Scientist: The target is a bacterial DUF3368 domain-containing protein: MSIKRIIINSSPLIVLFKSKQAELLPQLFKEIIVPEGVFTEVTSAGEDDAASRQLPSVSWIQVVKITAVTPEVAAWDLGLGESQVLSLALETLDCAAIVDDRAARRCGQSLGITTIGTGGLLVLAKRRGIILSVSPGIQALRDAGLWLSDTLVNLLKQQAGE

The starting minibinder is: QDIDLDDYSDEELRELIRRLRRYIRRYRANKVRLRRALNGEMTPEEAIYNEGEGSLEEIREILQDTENQEARAERLLRRAQRFLRQQ

Predicted complex (target, then binder):
């Protein structure tokens, strides 16, 4: 499966910048789409937040305005960012939604949208030879505040062949 | 959620119908993939592209969710088509 394009939510952006792994995104994908509601949420977090300081200055994102959350997504009562990511993904060919929340992932999966969590980005990076091991990156995500259970960490390592 | 079609113009009804047909196609394709995973014809990970997870139990749950979305969309599509014909 070749994924060229992603639409990414606030939580993955925040933890990737905080863990100093955001540059994996342009190495993995040709297009990185940030819905305007996500961009606003991330950049409004204040100067102490790494993502808030850095996201406006990167060259590899495409900020996209979305006029409405589709009814199929709205029925799941998700956060605004997640709702915008999934609504845009329904209208976008050959894309994946980068979301961590379990309800958002289930919503996307039930609608036939490919969903990838932040930990899954590390598995992809290893499979493509961009990083040598997922273990340090997983620890950095946990240190940055992403809740990953030991069970999920073990599954991610298993997926990576470790 | 019940959508009140009385407030839709003919053009809005046509757009809704076109959107619903597109989504139903997506849901049906999703069900084919999920059933192939349940039959052992592909891995759960291939079917839903889920990092670290891909149990058959999860595939069954997602299949049920997809079936529910499809049924809701088909019902609304039939309602929208009836409304357009009565105009």

Colleague: All the structures and binding outcomes here come from prediction, and none is measured.

Scientist: The first trial is E45L, in binder helix 2, where Glu45 hydrogen-bonds to target Gln159. Does it weaken or strengthen the predicted grip?

Colleague: Neither, it is essentially unchanged, so the starting design remains the current lead. Leu45 only grazes target Arg127, which suggests the hydrogen bond is dispensable.

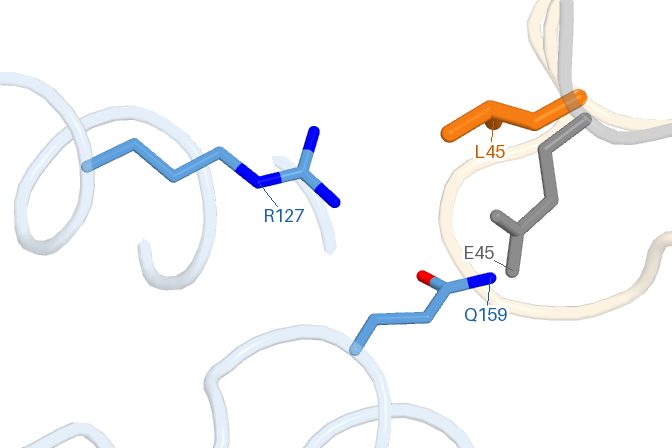
E45L near target Arg127 and Gln159, with the old side chain gray, the new one orange and target residues blue. Each close-up shows one of several predicted models, with close polar atoms joined by dashes; the text goes by what most predictions agree on, which may be fewer bonds.

Scientist: In helix 1, binder Arg19 brushes target Glu91, while Asn30 hydrogen-bonds to the target's Gln109 backbone and rests against Gly112. Does R19N/N30I raise, lower or preserve predicted binding?

Colleague: It lowers it sharply. No reliable bound arrangement emerges. Isoleucine's side chain cannot make that hydrogen bond, a plausible cause, but either substitution could be responsible.

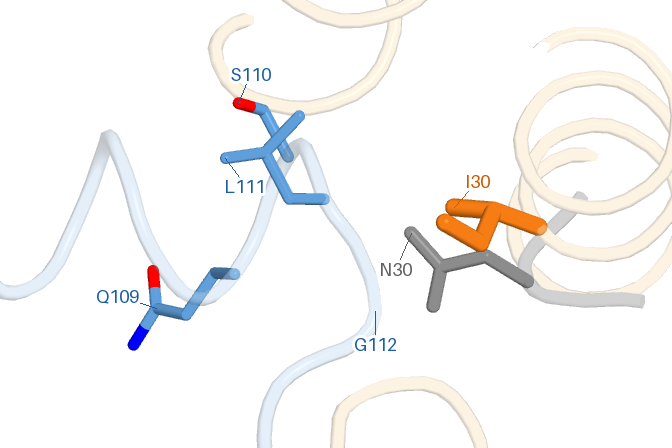
N30I beside target Gln109 and Gly112.

Scientist: Binder Arg26 hydrogen-bonds to the target's Leu90 backbone and lies against Leu90, Leu111 and Gly112. Is R26F bad news for binding?

Colleague: Yes, predicted binding suffers badly, and the binder can't be placed with confidence. A rigid ring with no hydrogen-bond donor probably suits this exposed backbone poorly.

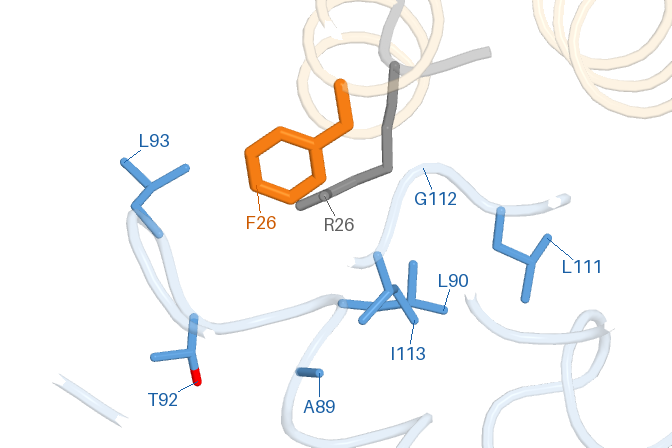
R26F among target Leu90, Leu111 and Gly112.

Scientist: Binder Tyr23 touches target Glu72 and Leu90 and hydrogen-bonds to Glu91. In helix 3, Thr66 bonds to the target's Ser110 backbone. Does Y23F/T66D loosen or tighten the modelled grip?

Colleague: It loosens it greatly, leaving the complex uncertain. Both hydroxyls disappear, and aspartate may put a negative charge beside a backbone carbonyl, but the two effects can't be separated.

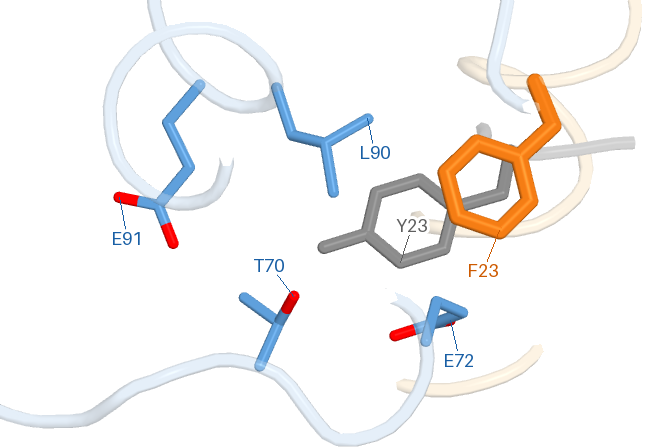
Y23F near target Glu72, Leu90 and Glu91.

Scientist: Y23H replaces that same tyrosine beside target Glu72, Leu90 and Glu91. Is predicted binding raised, lowered or preserved?

Colleague: Raised, and Y23H joins the current lead. His23 keeps the hydrogen bond to target Glu91 and nestles against both Leu90 and Glu91. A smaller ring that can still donate a hydrogen bond seems to fit better.

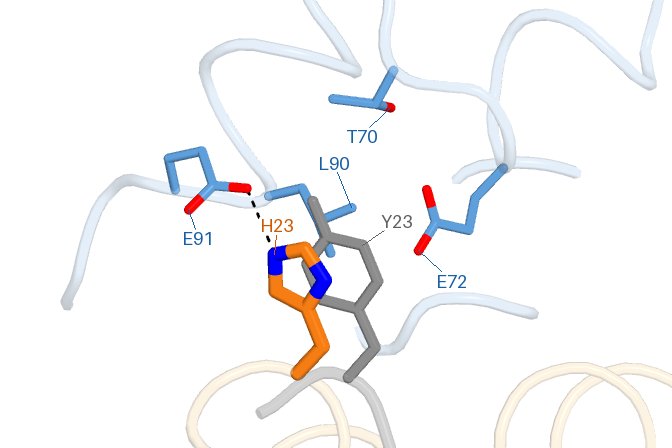
Y23H near target Glu72, Leu90 and Glu91.

Scientist: Binder Arg26 now bonds to the backbones of target Leu90 and Gly112 and still touches Leu111. Is R26A bad news?

Colleague: Yes, computed binding suffers. Ala26 makes no lasting contact, and binder His23 stops packing against target Glu91. Since phenylalanine also fares poorly, the position probably needs arginine's reach and donors together.

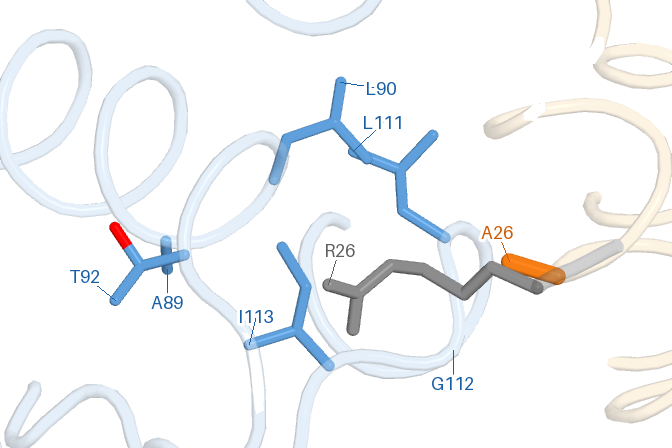
R26A among target Leu90, Leu111 and Gly112.

Scientist: In helix 2, binder Asn50 only skims target Arg105, Gln109 and Gln159. Does N50M weaken or strengthen the predicted hold?

Colleague: It strengthens it greatly and is carried forward. Met50 itself just brushes target Arg105 and Gln109. However, the binder's Ala47 backbone gains a hydrogen bond to target Gln159, and binder Ile48 settles onto target Gly120 and Val123. Methionine may let the helix seat better, outweighing losses that include binder Glu51's salt bridge to target Arg105.

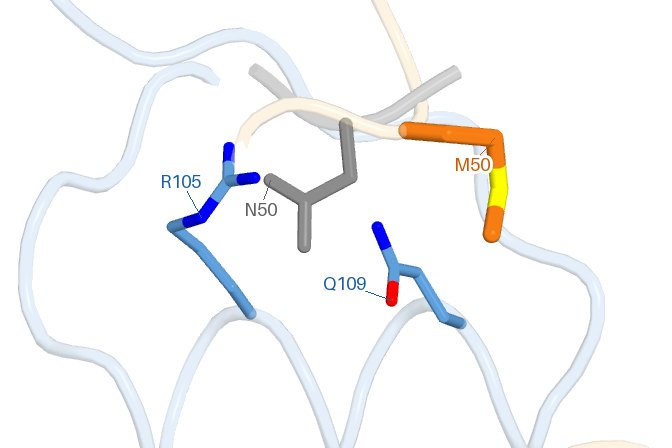
N50M beside target Arg105 and Gln109.

Scientist: Binder Ile48 now covers target Gly120, Val123 and Leu124. Does I48A raise, lower or preserve expected binding?

Colleague: It lowers it a great deal. Ala48 has no stable contact, and binder Tyr49, Glu51 and Glu53 lose interactions too. Isoleucine's branched hydrocarbon probably anchors this segment on a nonpolar patch that a methyl group cannot reach.

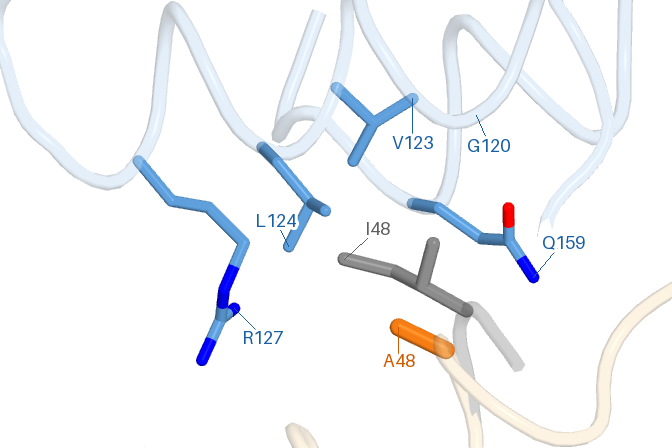
I48A facing target Gly120, Val123 and Leu124.

Scientist: Back in helix 1, binder Tyr27 leans on target Leu111. Does Y27L spell trouble?

Colleague: Yes, predicted binding drops. Leu27 still meets Leu111, and helix 3 gains contacts with target Ser110, but binder His23 loses its packing on target Leu90 and its bond to Glu91. The aromatic ring may help position its neighbours.

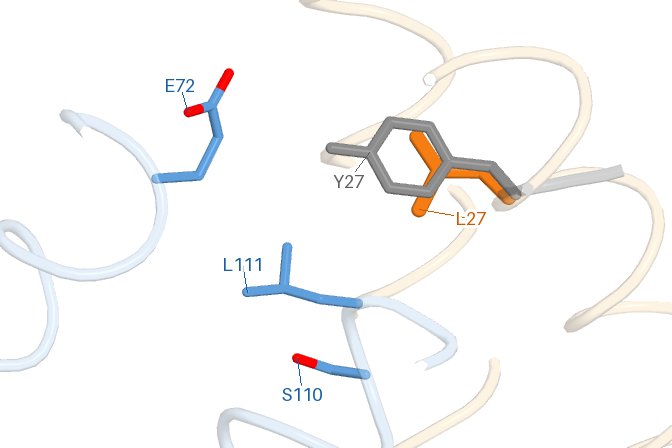
Y27L near target Glu72, Ser110 and Leu111.

Scientist: Binder Arg22 forms a salt bridge with target Glu91, and Ile62, in helix 3, sits against target Arg106 and Gln109. Is the modelled grip weaker or stronger with R22K/I62T?

Colleague: Much weaker. Lys22 keeps the salt bridge, while Thr62 retains only the Gln109 contact, and binder Arg26 loses a bond to the target's Thr92 backbone. Reduced nonpolar packing could contribute, though this trial doesn't isolate either substitution.

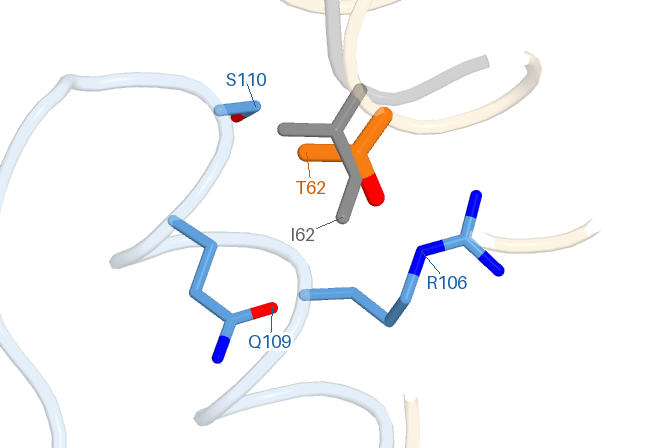
I62T beside target Arg106, Gln109 and Ser110.

Scientist: Binder Met50 makes only glancing contact with target Arg105 and Gln109. Does predicted binding rise, fall or hold with M50H?

Colleague: It falls steeply. His50 grazes target Gln159, and the binder's Ala47 and Ile48 contacts that arrived with methionine vanish. A flexible nonpolar chain apparently seats this helix better than polar asparagine or histidine, although its own contacts don't explain why.

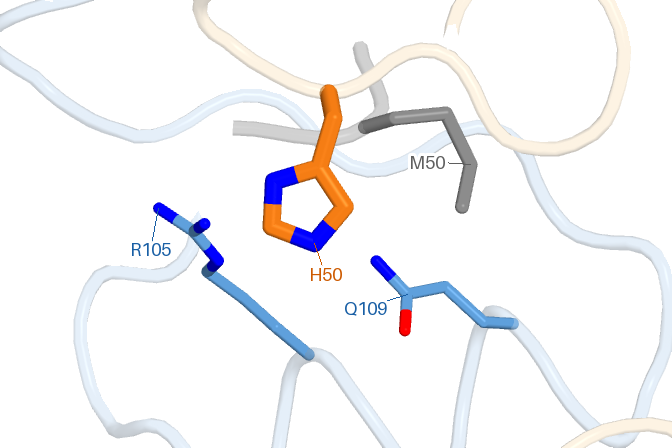
M50H beside target Arg105 and Gln109.

Scientist: In the binder's loop, Glu51 lies against target Arg105, Leu152 and Leu156, and its backbone bonds to Arg105. Is E51Q bad news?

Colleague: No, the prediction is neutral, and the current lead stays. Gln51 still touches target Arg105 and Leu152, and binder Ile48 picks up target Gln159. The negative charge appears unnecessary when the shape is kept.

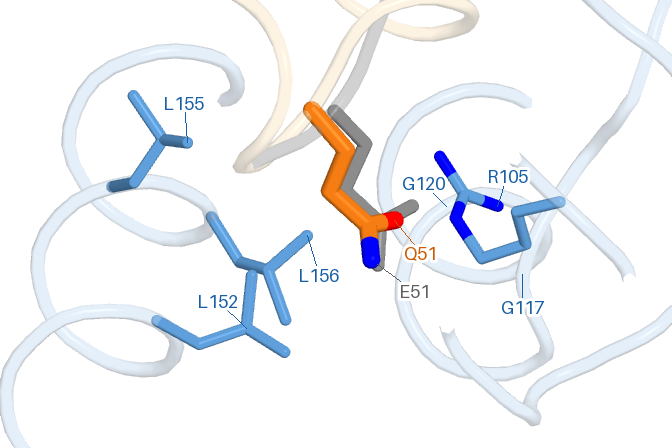
E51Q among target Arg105, Leu152 and Leu156.

Scientist: E51Y puts a ring in place of that glutamate, against the same target arginine and leucines. Does it weaken or strengthen the computed grip?

Colleague: It weakens it. Tyr51 hardly engages target Arg105 and Leu155, and binder Glu53 stops packing against target Arg106. The site seems to prefer a slender, flexible chain.

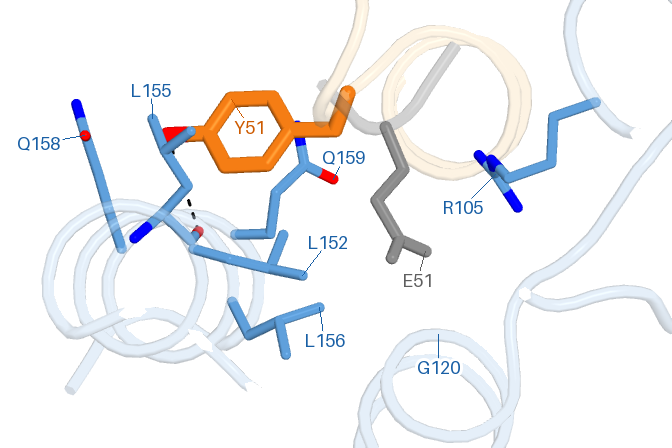
E51Y among target Arg105, Leu152 and Leu155.

Scientist: In the current lead, Arg19 forms a salt bridge with target Glu91. Does R19Y raise, lower or preserve predicted binding?

Colleague: It lowers it. Tyr19 hydrogen-bonds to target Glu72, but the salt bridge goes, as do hydrogen bonds from binder His23 and Arg26. A positive charge at this acidic patch probably steadies the helix 1 network.

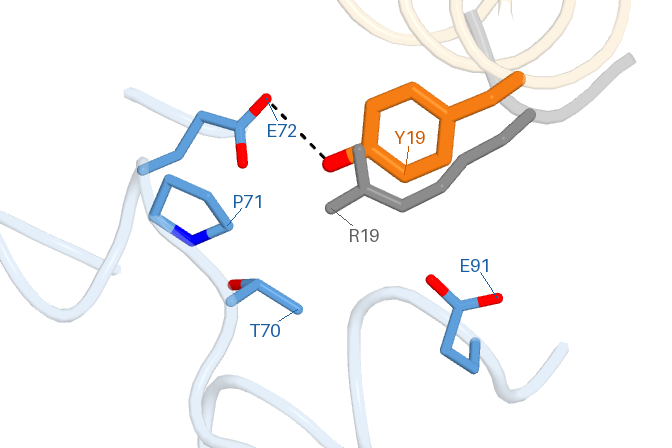
R19Y near target Glu72 and Glu91.

Scientist: I62G removes the binder side chain resting on target Arg106 and Gln109. Is that bad for binding?

Colleague: Yes, modelled binding suffers. Gly62 scarcely reaches target Gln109 and Ser110, and despite some new packing elsewhere, binder Tyr49 and Glu51 lose backbone hydrogen bonds to the target. Glycine likely leaves a gap and may also loosen helix 3.

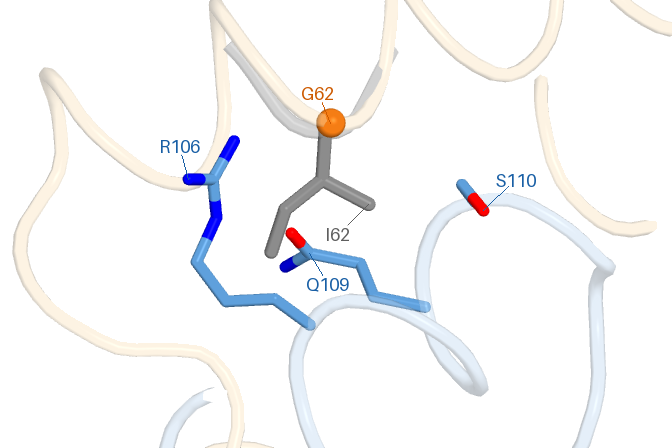
I62G beside target Arg106, Gln109 and Ser110.

Scientist: Binder Pro44, in helix 2, brushes target Arg127. Asp65, in helix 3, forms a salt bridge with target Arg106 and touches Ser110. Does P44D/D65N weaken or strengthen the predicted grip?

Colleague: It strengthens it, and both enter the current lead. Asp44 still only brushes Arg127, while Asn65 trades the salt bridge for a hydrogen bond to Ser110. Binder Ile48 also gains contact with target Gln159. The new bond may help, as may a negative charge near Arg127, but neither substitution can take the credit alone.

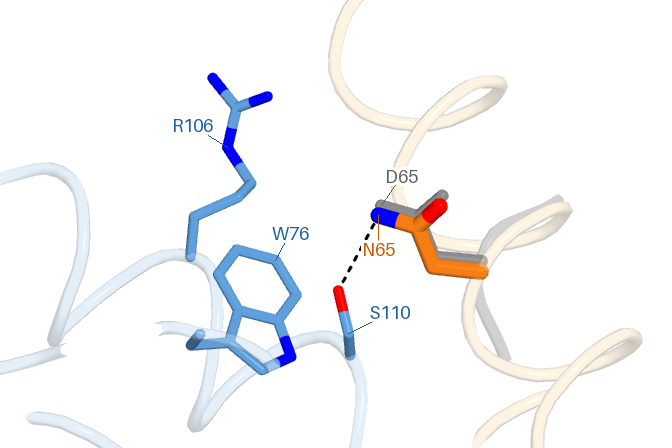
D65N near target Trp76, Arg106 and Ser110.

Scientist: Binder Leu56, in helix 3, has no persistent contact with the target. Does L56R raise, lower or preserve expected binding?

Colleague: It preserves it, and the current lead is unchanged. Arg56 makes no lasting contact either, which probably explains the tolerance, although contacts around target Arg105 reshuffle.

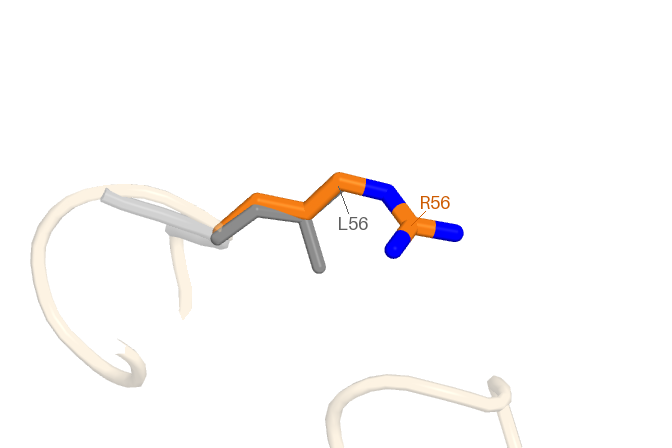
L56R, with no target residue close enough to draw.

Scientist: Which design comes out best overall?

Colleague: The one carrying Y23H/P44D/N50M/D65N. It is predicted to bind far better than the start, with a confidently modelled interface: QDIDLDDYSDEELRELIRRLRRHIRRYRANKVRLRRALNGEMTDEEAIYMEGEGSLEEIREILQNTENQEARAERLLRRAQRFLRQQ

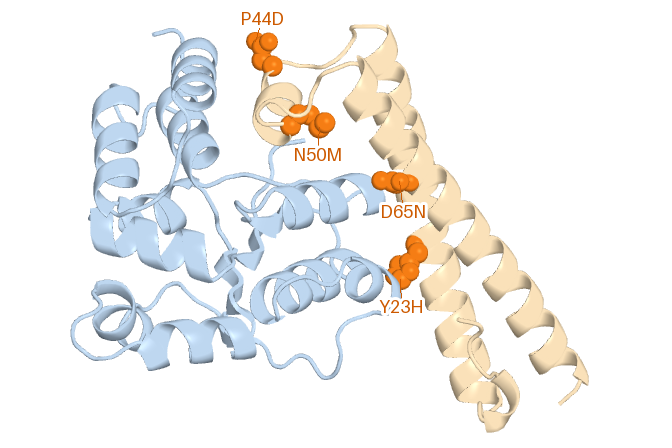
The final complex, with the target pale blue, the binder pale orange and the Y23H/P44D/N50M/D65N side chains as orange spheres.

Scientist: So what does this target want from a binder?

Colleague: On helix 1, the predictions favor positive charges and hydrogen-bond donors. Binder Arg19, Arg22 and the compact His23 gather around target Glu91. Binder Arg26 and Asn30 bond to the target's backbone, and the aromatic Tyr27 rests on target Leu111.

On helix 2, they favor nonpolar bulk: Ile48 against target Gly120, Val123 and Leu124, with Met50 apparently supporting it. Binder Tyr49 covers target Ile3, Thr114 and Ile116, though no trial varies it. Loop position 51 accepts glutamate or glutamine.

On helix 3, they favor Ile62 against target Arg106 and Gln109, with polar Asn65 and Thr66 bonding to target Ser110, although the evidence for those two comes from paired substitutions. Binder Glu53, Glu58 and Glu61, all untested, form salt bridges with the basic patch of target Arg102 and Arg106.

Binder positions 45 and 56 tolerate the substitutions tried. The predictions argue against giving up arginine at 19 or 26, shrinking 27, 48 or 62, making 50 polar, or putting a bulky ring at 51.